Researcher: An arginine stands out from a helix in the positively charged site on our target, large ribosomal subunit protein bL17. The binder is an antibody Fv.

Target: MSYRKLGRTSAQRKAMLRDLTTDLIINERIETTETRAKELRSVVEKMITLGKRGDLHARRQAAAYIRNEVANEENNQDALQKLFSDIATRYEERQGGYTRIMKLGPRRGDGAPMAIIELV

Starting design: VH: QVQLVQSGAEVKKPGSSVKVSCKASGGSFINYPISWVRQAPGQGLEYLGWIQPLLEVAKYNEKFKGRVTITADKSTSTAYMELSSLRSEDTAVYYCAREGDDPDSPDRLFYYWGQGTMVTVSS VL: DVVMTQSPLSLPVTLGQPASISCRSSQSLLKSKGVNALYWFQQRPGQSPRRLIYKASDRASGVPDRFSGSGSGTDFTLKISRVEAEDVGVYYCMQDIEPPITFGQGTKLEIK

The predicted pose of the binder on its target:
Amino acid sequence: MSYRKLGRTSAQRKAMLRDLTTDLIINERIETTETRAKELRSVVEKMITLGKRGDLHARRQAAAYIRNEVANEENNQDALQKLFSDIATRYEERQGGYTRIMKLGPRRGDGAPMAIIELV
Amino acid sequence: QVQLVQSGAEVKKPGSSVKVSCKASGGSFINYPISWVRQAPGQGLEYLGWIQPLLEVAKYNEKFKGRVTITADKSTSTAYMELSSLRSEDTAVYYCAREGDDPDSPDRLFYYWGQGTMVTVSS
Amino acid sequence: DVVMTQSPLSLPVTLGQPASISCRSSQSLLKSKGVNALYWFQQRPGQSPRRLIYKASDRASGVPDRFSGSGSGTDFTLKISRVEAEDVGVYYCMQDIEPPITFGQGTKLEIK
Repeated sequence: MSYRKLGRTSAQRKAMLRDLTTDLIINERIETTETRAKELRSVVEKMITLGKRGDLHARRQAAAYIRNEVANEENNQDALQKLFSDIATRYEERQGGYTRIMKLGPRRGDGAPMAIIELV
Repeated sequence: QVQLVQSGAEVKKPGSSVKVSCKASGGSFINYPISWVRQAPGQGLEYLGWIQPLLEVAKYNEKFKGRVTITADKSTSTAYMELSSLRSEDTAVYYCAREGDDPDSPDRLFYYWGQGTMVTVSS
Repeated sequence: DVVMTQSPLSLPVTLGQPASISCRSSQSLLKSKGVNALYWFQQRPGQSPRRLIYKASDRASGVPDRFSGSGSGTDFTLKISRVEAEDVGVYYCMQDIEPPITFGQGTKLEIK
């Protein structure tokens, strides 16, 4: 057996981005690496654009990506519902720029540059 | 102007695979899903599935799940449809189609179409 | 799957006369907001399909006003008020209410 090079596969990267996107929709603010925050920005802003569009096909595209997780237990609202109701309505008058990234500097251990990404 | 240009006609033997390409130009590739539809000779249209290139997610008609794979290459603005374990009944013209980009229209399905790719499966 | 049934399957028409094509679905295509998830497509001989009608009654951009769609729920109609030579081809209805997307069998419109 040859030694395999340690690294993230394309499938692992996609799975992580889906999880982080879902988490950002639910919590509206997450801490992650700076690299991940930049990748997440384009995906999350696409999701908000789909939410603003609101039609059936937009909902199906978002549903194919966002995980089935509870966003608000009081209303039994899941992440997809939150996107198409609360978040989409919030940005109805705004044309892009739905997120901001705030750099936090290196983390302990490996020194990875960290950031917060949040909905504006 | 959005254009979808597909790869050329193919002749295949039963049991093999075919991969049809669909190159998009004149618009944003990654922001819009690409769908695949086929038409057997003298028959109607049959939906295969779609891919959203930015999100890298694809969905398939269950009839073809396990045999069809739809992918996208963002660097070349090209979507692919691969159909495996070919049978004679898979002989058809295969089309790609893209969603329309009018922000004021809520229904944008199948607005732009490729020219079609004839796939013939014969022994 | 939602079954889409068209009639007639063959429609010979005299130039300048009206044509009517029926489409019936196995379940309602009416969405909760009062919109029907029904499309009509035209495929001229040797060409790719072209969208004619969406939401059962709205004409796509560039489609002449002699084409009109009507109906709701499970019964829909495409009408051509005055058939022209360029209208020769096959017409398909399509539903997008329930995956997978499904099409009718097609109606071949011919002159004479």

How do they meet?

Modeller: That arginine, target R60, meets light-chain D96, I97 and P99, while the heavy chain covers the neighbouring helical surface. Numbering runs sequentially along each chain, with no antibody scheme. All structures and binding effects here are computed from a model's view of the interface, not measured.

Researcher: What does heavy-chain P33A in CDR-H1 do?

Modeller: Predicted affinity rises, and this mutant becomes the incumbent. Proline rests against target Q61, whereas alanine only grazes Q61 and H57. Elsewhere, light-chain K31 gains contact with target L56. Removing the rigid ring may let the loops settle differently, though the local contacts alone don't explain the gain.

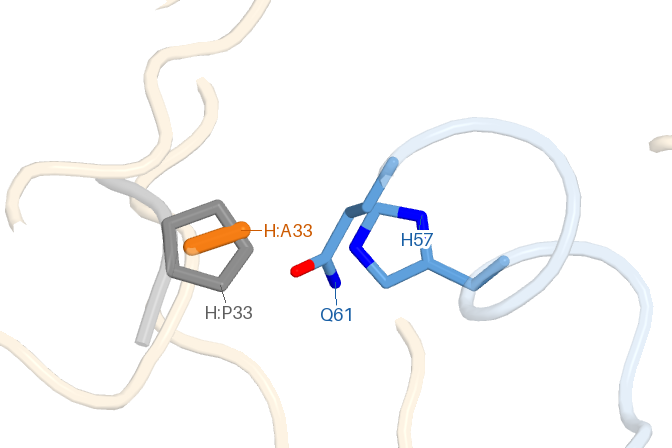
Heavy-chain P33A beside target H57 and Q61, with the old side chain gray, the new one orange and target residues blue. In every panel, a dashed line is a polar contact in that particular model; a bond that most other predictions lack is treated as absent in the text.

Researcher: And heavy-chain E99S, in CDR-H3?

Modeller: It is a far poorer predicted binder. Glutamate forms a salt bridge with target R53 and a hydrogen bond to target Q61. With serine, the antibody cannot be placed reliably, so its contacts are unknown. Presumably this short, neutral side chain lacks the reach and charge those partners need.

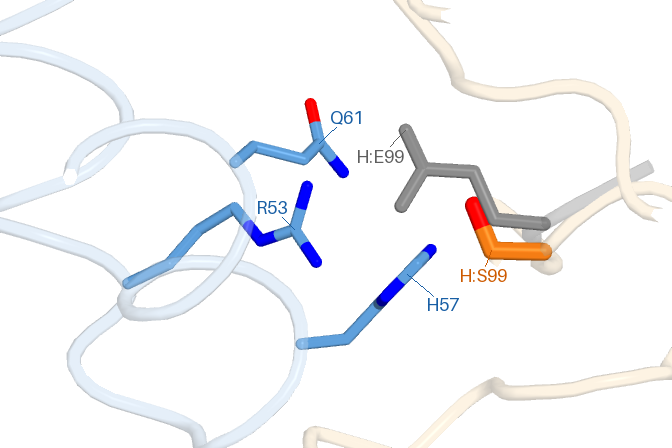
Heavy-chain E99S, overlaid on the incumbent's pose, with target R53, H57 and Q61.

Researcher: How does heavy-chain L55N in CDR-H2 fare?

Modeller: The calculation strongly disfavors it. Leucine lies against target M47 and Y65, a hydrophobic patch, and the mutant has no dependable binding mode. Asparagine is similar in size but polar, so burying it there probably costs hydrogen bonds to water without repaying them.

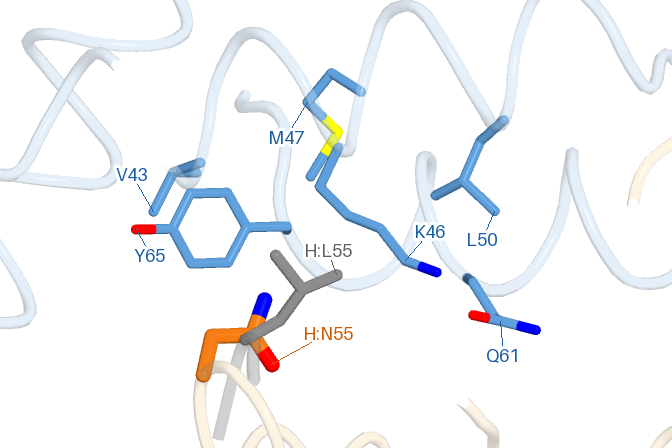
Heavy-chain L55N, overlaid on the incumbent's pose, among target residues including K46, M47 and Y65.

Researcher: What about its neighbour, heavy-chain E56R?

Modeller: Predicted affinity falls steeply. In the incumbent, glutamate makes a salt bridge with target K14, while the mutant's position on the target is uncertain. The likely cause is charge reversal, which would bring a positive group up to a lysine.

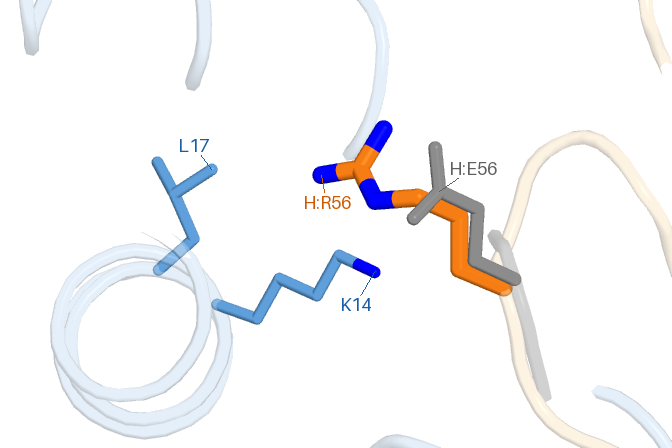
Heavy-chain E56R, overlaid on the incumbent's pose, near target K14 and L17.

Researcher: Suppose heavy-chain R108L comes together with light-chain S32K and D96A.

Modeller: Predicted binding is about the same, so the incumbent stays. In CDR-H3, heavy-chain R108 lies against target R53 despite their like charges, and leucine finds no lasting partner. Light-chain position 32 in CDR-L1 has none before or after. In CDR-L3, light-chain D96 gives up its salt bridge and backbone hydrogen bond to target R60, leaving alanine just brushing L56 and R60. Light-chain K31 also loses target L56. Gains and losses may cancel, but this mutant can't separate them.

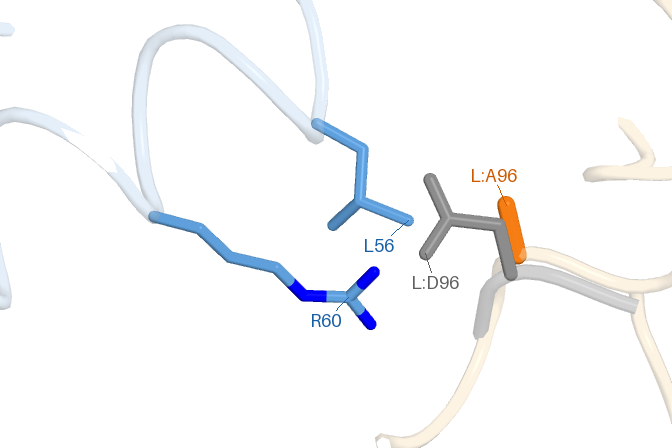
Light-chain D96A with target L56 and R60.

Researcher: And heavy-chain L55Y, V57I and E99W combined?

Modeller: That is expected to be a much weaker binder. The original leucine and valine together cover target M47, A64 and Y65, and the glutamate holds target R53 and Q61. No trustworthy arrangement emerges for the mutant. Bulky rings may crowd the interface, and tryptophan removes a negative charge, but no single mutation can take the blame.

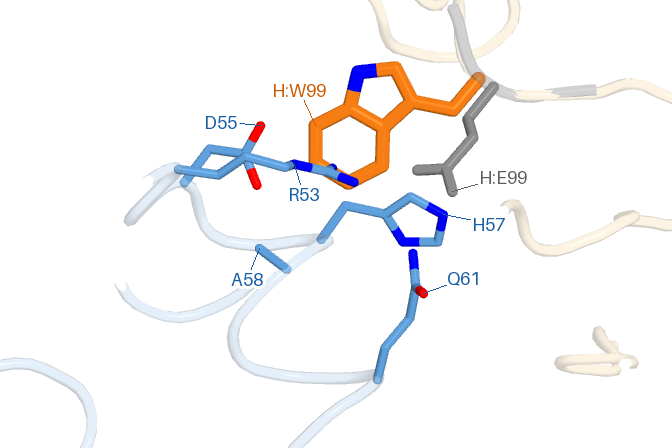
Heavy-chain E99W, overlaid on the incumbent's pose, near target residues including R53, H57 and Q61.

Researcher: What happens with light-chain D96W alone?

Modeller: It is a poorer predicted binder. Tryptophan keeps the backbone hydrogen bond to target R60 and leans on target L56, but the salt bridge is gone. The added nonpolar contact apparently doesn't make up for the change.

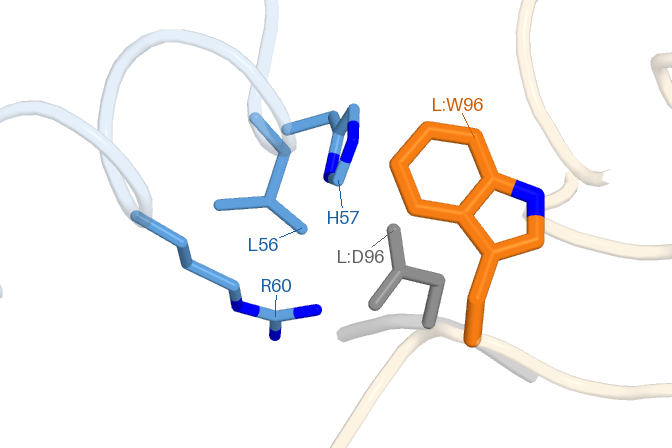
Light-chain D96W beside target L56, H57 and R60.

Researcher: Take heavy-chain L55K, K59N and R108G.

Modeller: This mutant is heavily disfavored by the calculation. In the incumbent, those positions touch target M47 and Y65, A64, and R53, respectively. Afterwards, the complex is too uncertain to read. A charge on the hydrophobic patch is a plausible cause, consistent with heavy-chain L55N, although the other mutations may contribute.

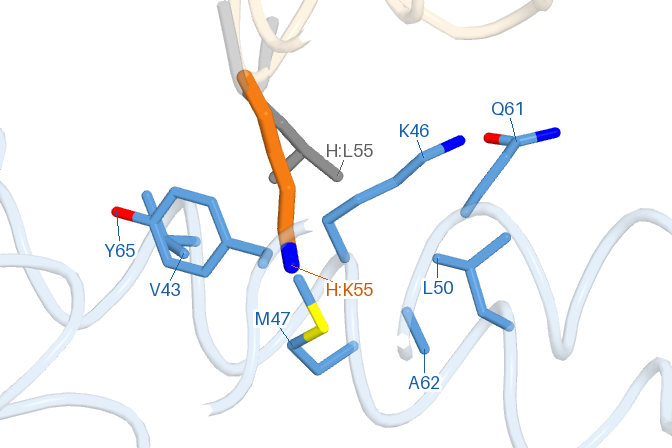
Heavy-chain L55K, overlaid on the incumbent's pose, among target residues including K46, M47 and Y65.

Researcher: How about heavy-chain R108Y with light-chain K31Y and E98P?

Modeller: Predicted affinity rises sharply, and all three mutations pass into the new incumbent. In CDR-L1, light-chain Y31 keeps the lysine's contact with target L56 and adds a hydrogen bond to target R59. Heavy-chain Y108 has no stable contact, but the like-charge pairing with target R53 is gone. Light-chain position 98 in CDR-L3 skims target R60 either way, while light-chain P99 loses its contact with that arginine. This mutant alone doesn't show which mutation helps.

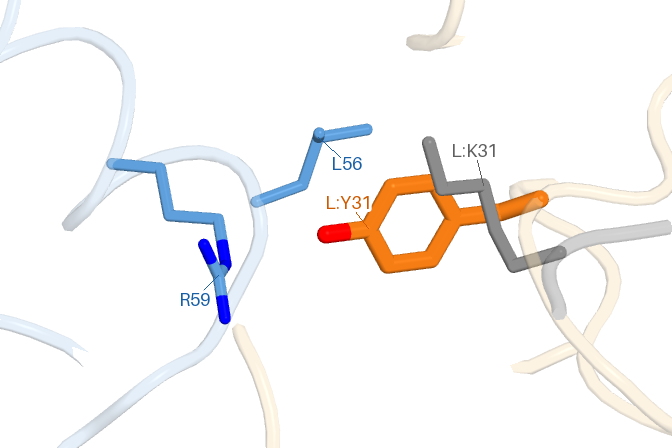
Light-chain K31Y with target L56 and R59.

Researcher: What if heavy-chain Y108R puts the arginine back?

Modeller: The calculation is essentially indifferent, and the incumbent keeps tyrosine. Arginine again sits against target R53, positive beside positive. Relieving that repulsion therefore seems unlikely to explain the preceding gain.

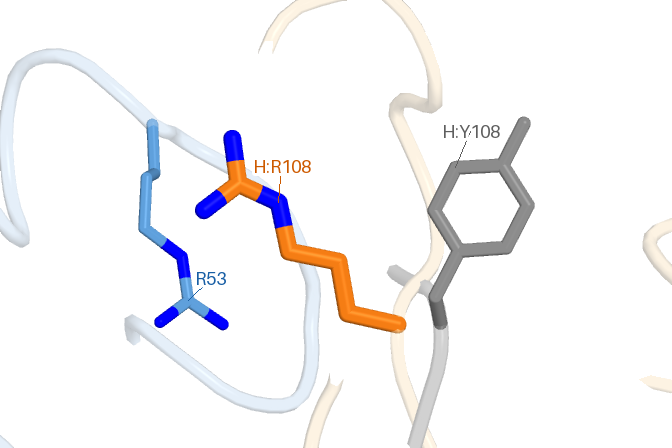
Heavy-chain Y108R next to target R53.

Researcher: And heavy-chain W50Y, in CDR-H2?

Modeller: Expect a weaker binder. Tryptophan spans target R60, Q61 and A64, whereas tyrosine scarcely reaches the latter two. Heavy-chain V57 also loses contact with target A64. The larger double ring probably fills space along this helix that a single ring leaves open.

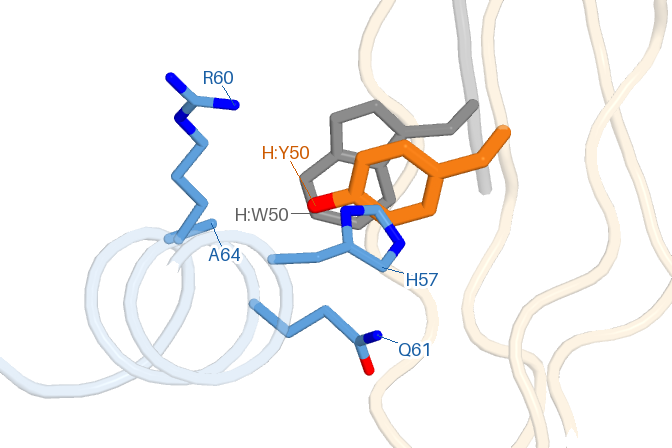
Heavy-chain W50Y with target H57, R60, Q61 and A64.

Researcher: What does the light-chain reversion P98E do?

Modeller: It gives a better predicted binder, which becomes the incumbent. Glutamate, like proline, makes only glancing contact with target R60, but light-chain P99 settles against that arginine again. The benefit may come from loop shape, since proline restricts the backbone, or from negative charge near a basic surface.

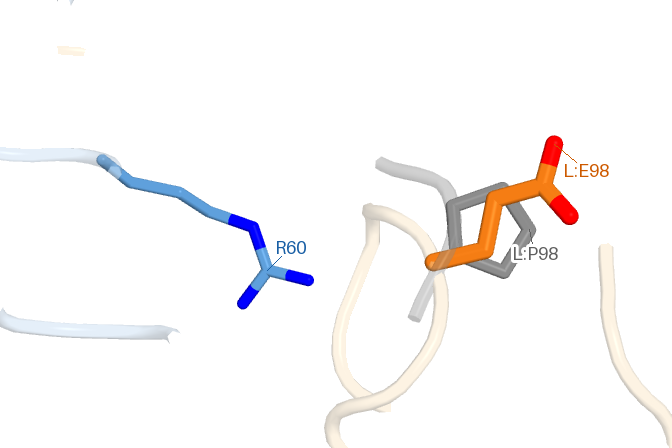
Light-chain P98E beside target R60.

Researcher: How does light-chain D96N compare?

Modeller: Predicted affinity falls a long way. Asparagine retains the backbone hydrogen bond to target R60, but an ordinary hydrogen bond replaces the salt bridge. Contacts shift elsewhere too: heavy-chain D102, D104 and Y108 pick up target R53, K52 and D55, respectively, and heavy-chain K59 leaves target A64. Together with the tryptophan result, this suggests that the charge matters. Alanine is tolerated here, however, in an earlier background and alongside other mutations that might mask a cost.

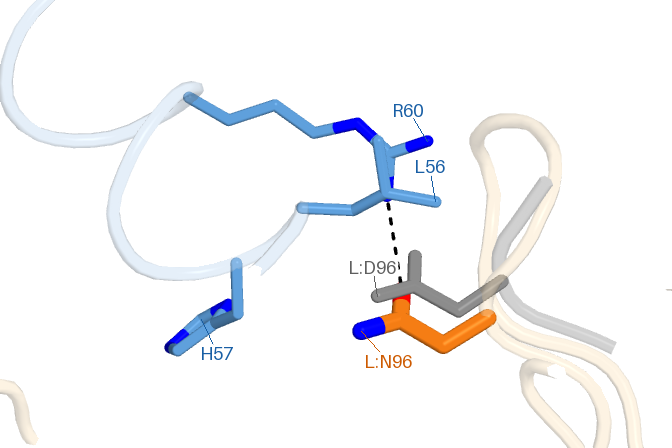
Light-chain D96N with target L56, H57 and R60.

Researcher: And heavy-chain Y108K?

Modeller: Expected binding is about level, so tyrosine stays. In this incumbent it rests on target R53, and lysine does likewise, while heavy-chain V57 gains contact with target Y65. Position 108 again seems to care little about charge.

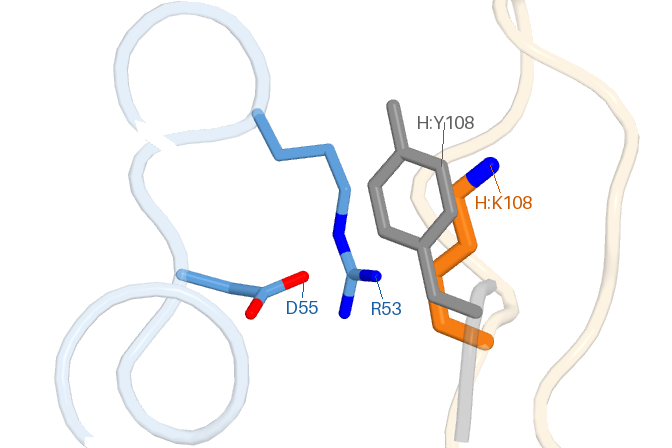
Heavy-chain Y108K near target R53 and D55.

Researcher: Which design ranks highest overall?

Modeller: The present incumbent, a far better predicted binder than the start, with heavy-chain P33A and R108Y and light-chain K31Y.

Its sequence: VH: QVQLVQSGAEVKKPGSSVKVSCKASGGSFINYAISWVRQAPGQGLEYLGWIQPLLEVAKYNEKFKGRVTITADKSTSTAYMELSSLRSEDTAVYYCAREGDDPDSPDYLFYYWGQGTMVTVSS VL: DVVMTQSPLSLPVTLGQPASISCRSSQSLLYSKGVNALYWFQQRPGQSPRRLIYKASDRASGVPDRFSGSGSGTDFTLKISRVEAEDVGVYYCMQDIEPPITFGQGTKLEIK

Reverting its two companion mutations separately costs nothing appreciable, so light-chain K31Y is the likeliest source of the large gain. Its hydrogen bond to target R59 is absent from this complex, which points to the ring's contact with target L56 as the lasting feature.

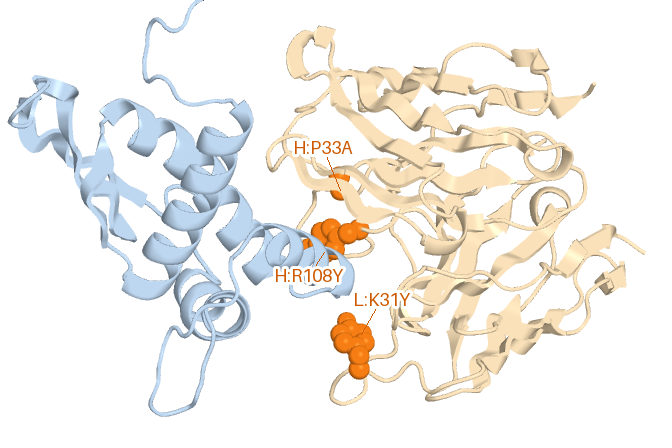
The whole final complex, with the target pale blue, the binder pale orange and side chains that differ from the start as orange spheres.

Researcher: So what does this target want from a binder?

Modeller: The predictions favor acidic side chains facing its positive charges: heavy-chain E56 at target K14, heavy-chain E99 at target K46 and R53, and light-chain D96 at target R60. They also favor well-fitted nonpolar surfaces, with heavy-chain L55 on target M47 and Y65, heavy-chain W50 across target R60, Q61 and A64, and probably light-chain Y31 on target L56. Alanine is preferred to proline at heavy-chain 33, and glutamate to proline at light-chain 98, while heavy-chain 108 accepts tyrosine, arginine or lysine. They argue against neutralizing or reversing the salt-bridging acids, putting a polar side chain on the hydrophobic patch, or shrinking the tryptophan.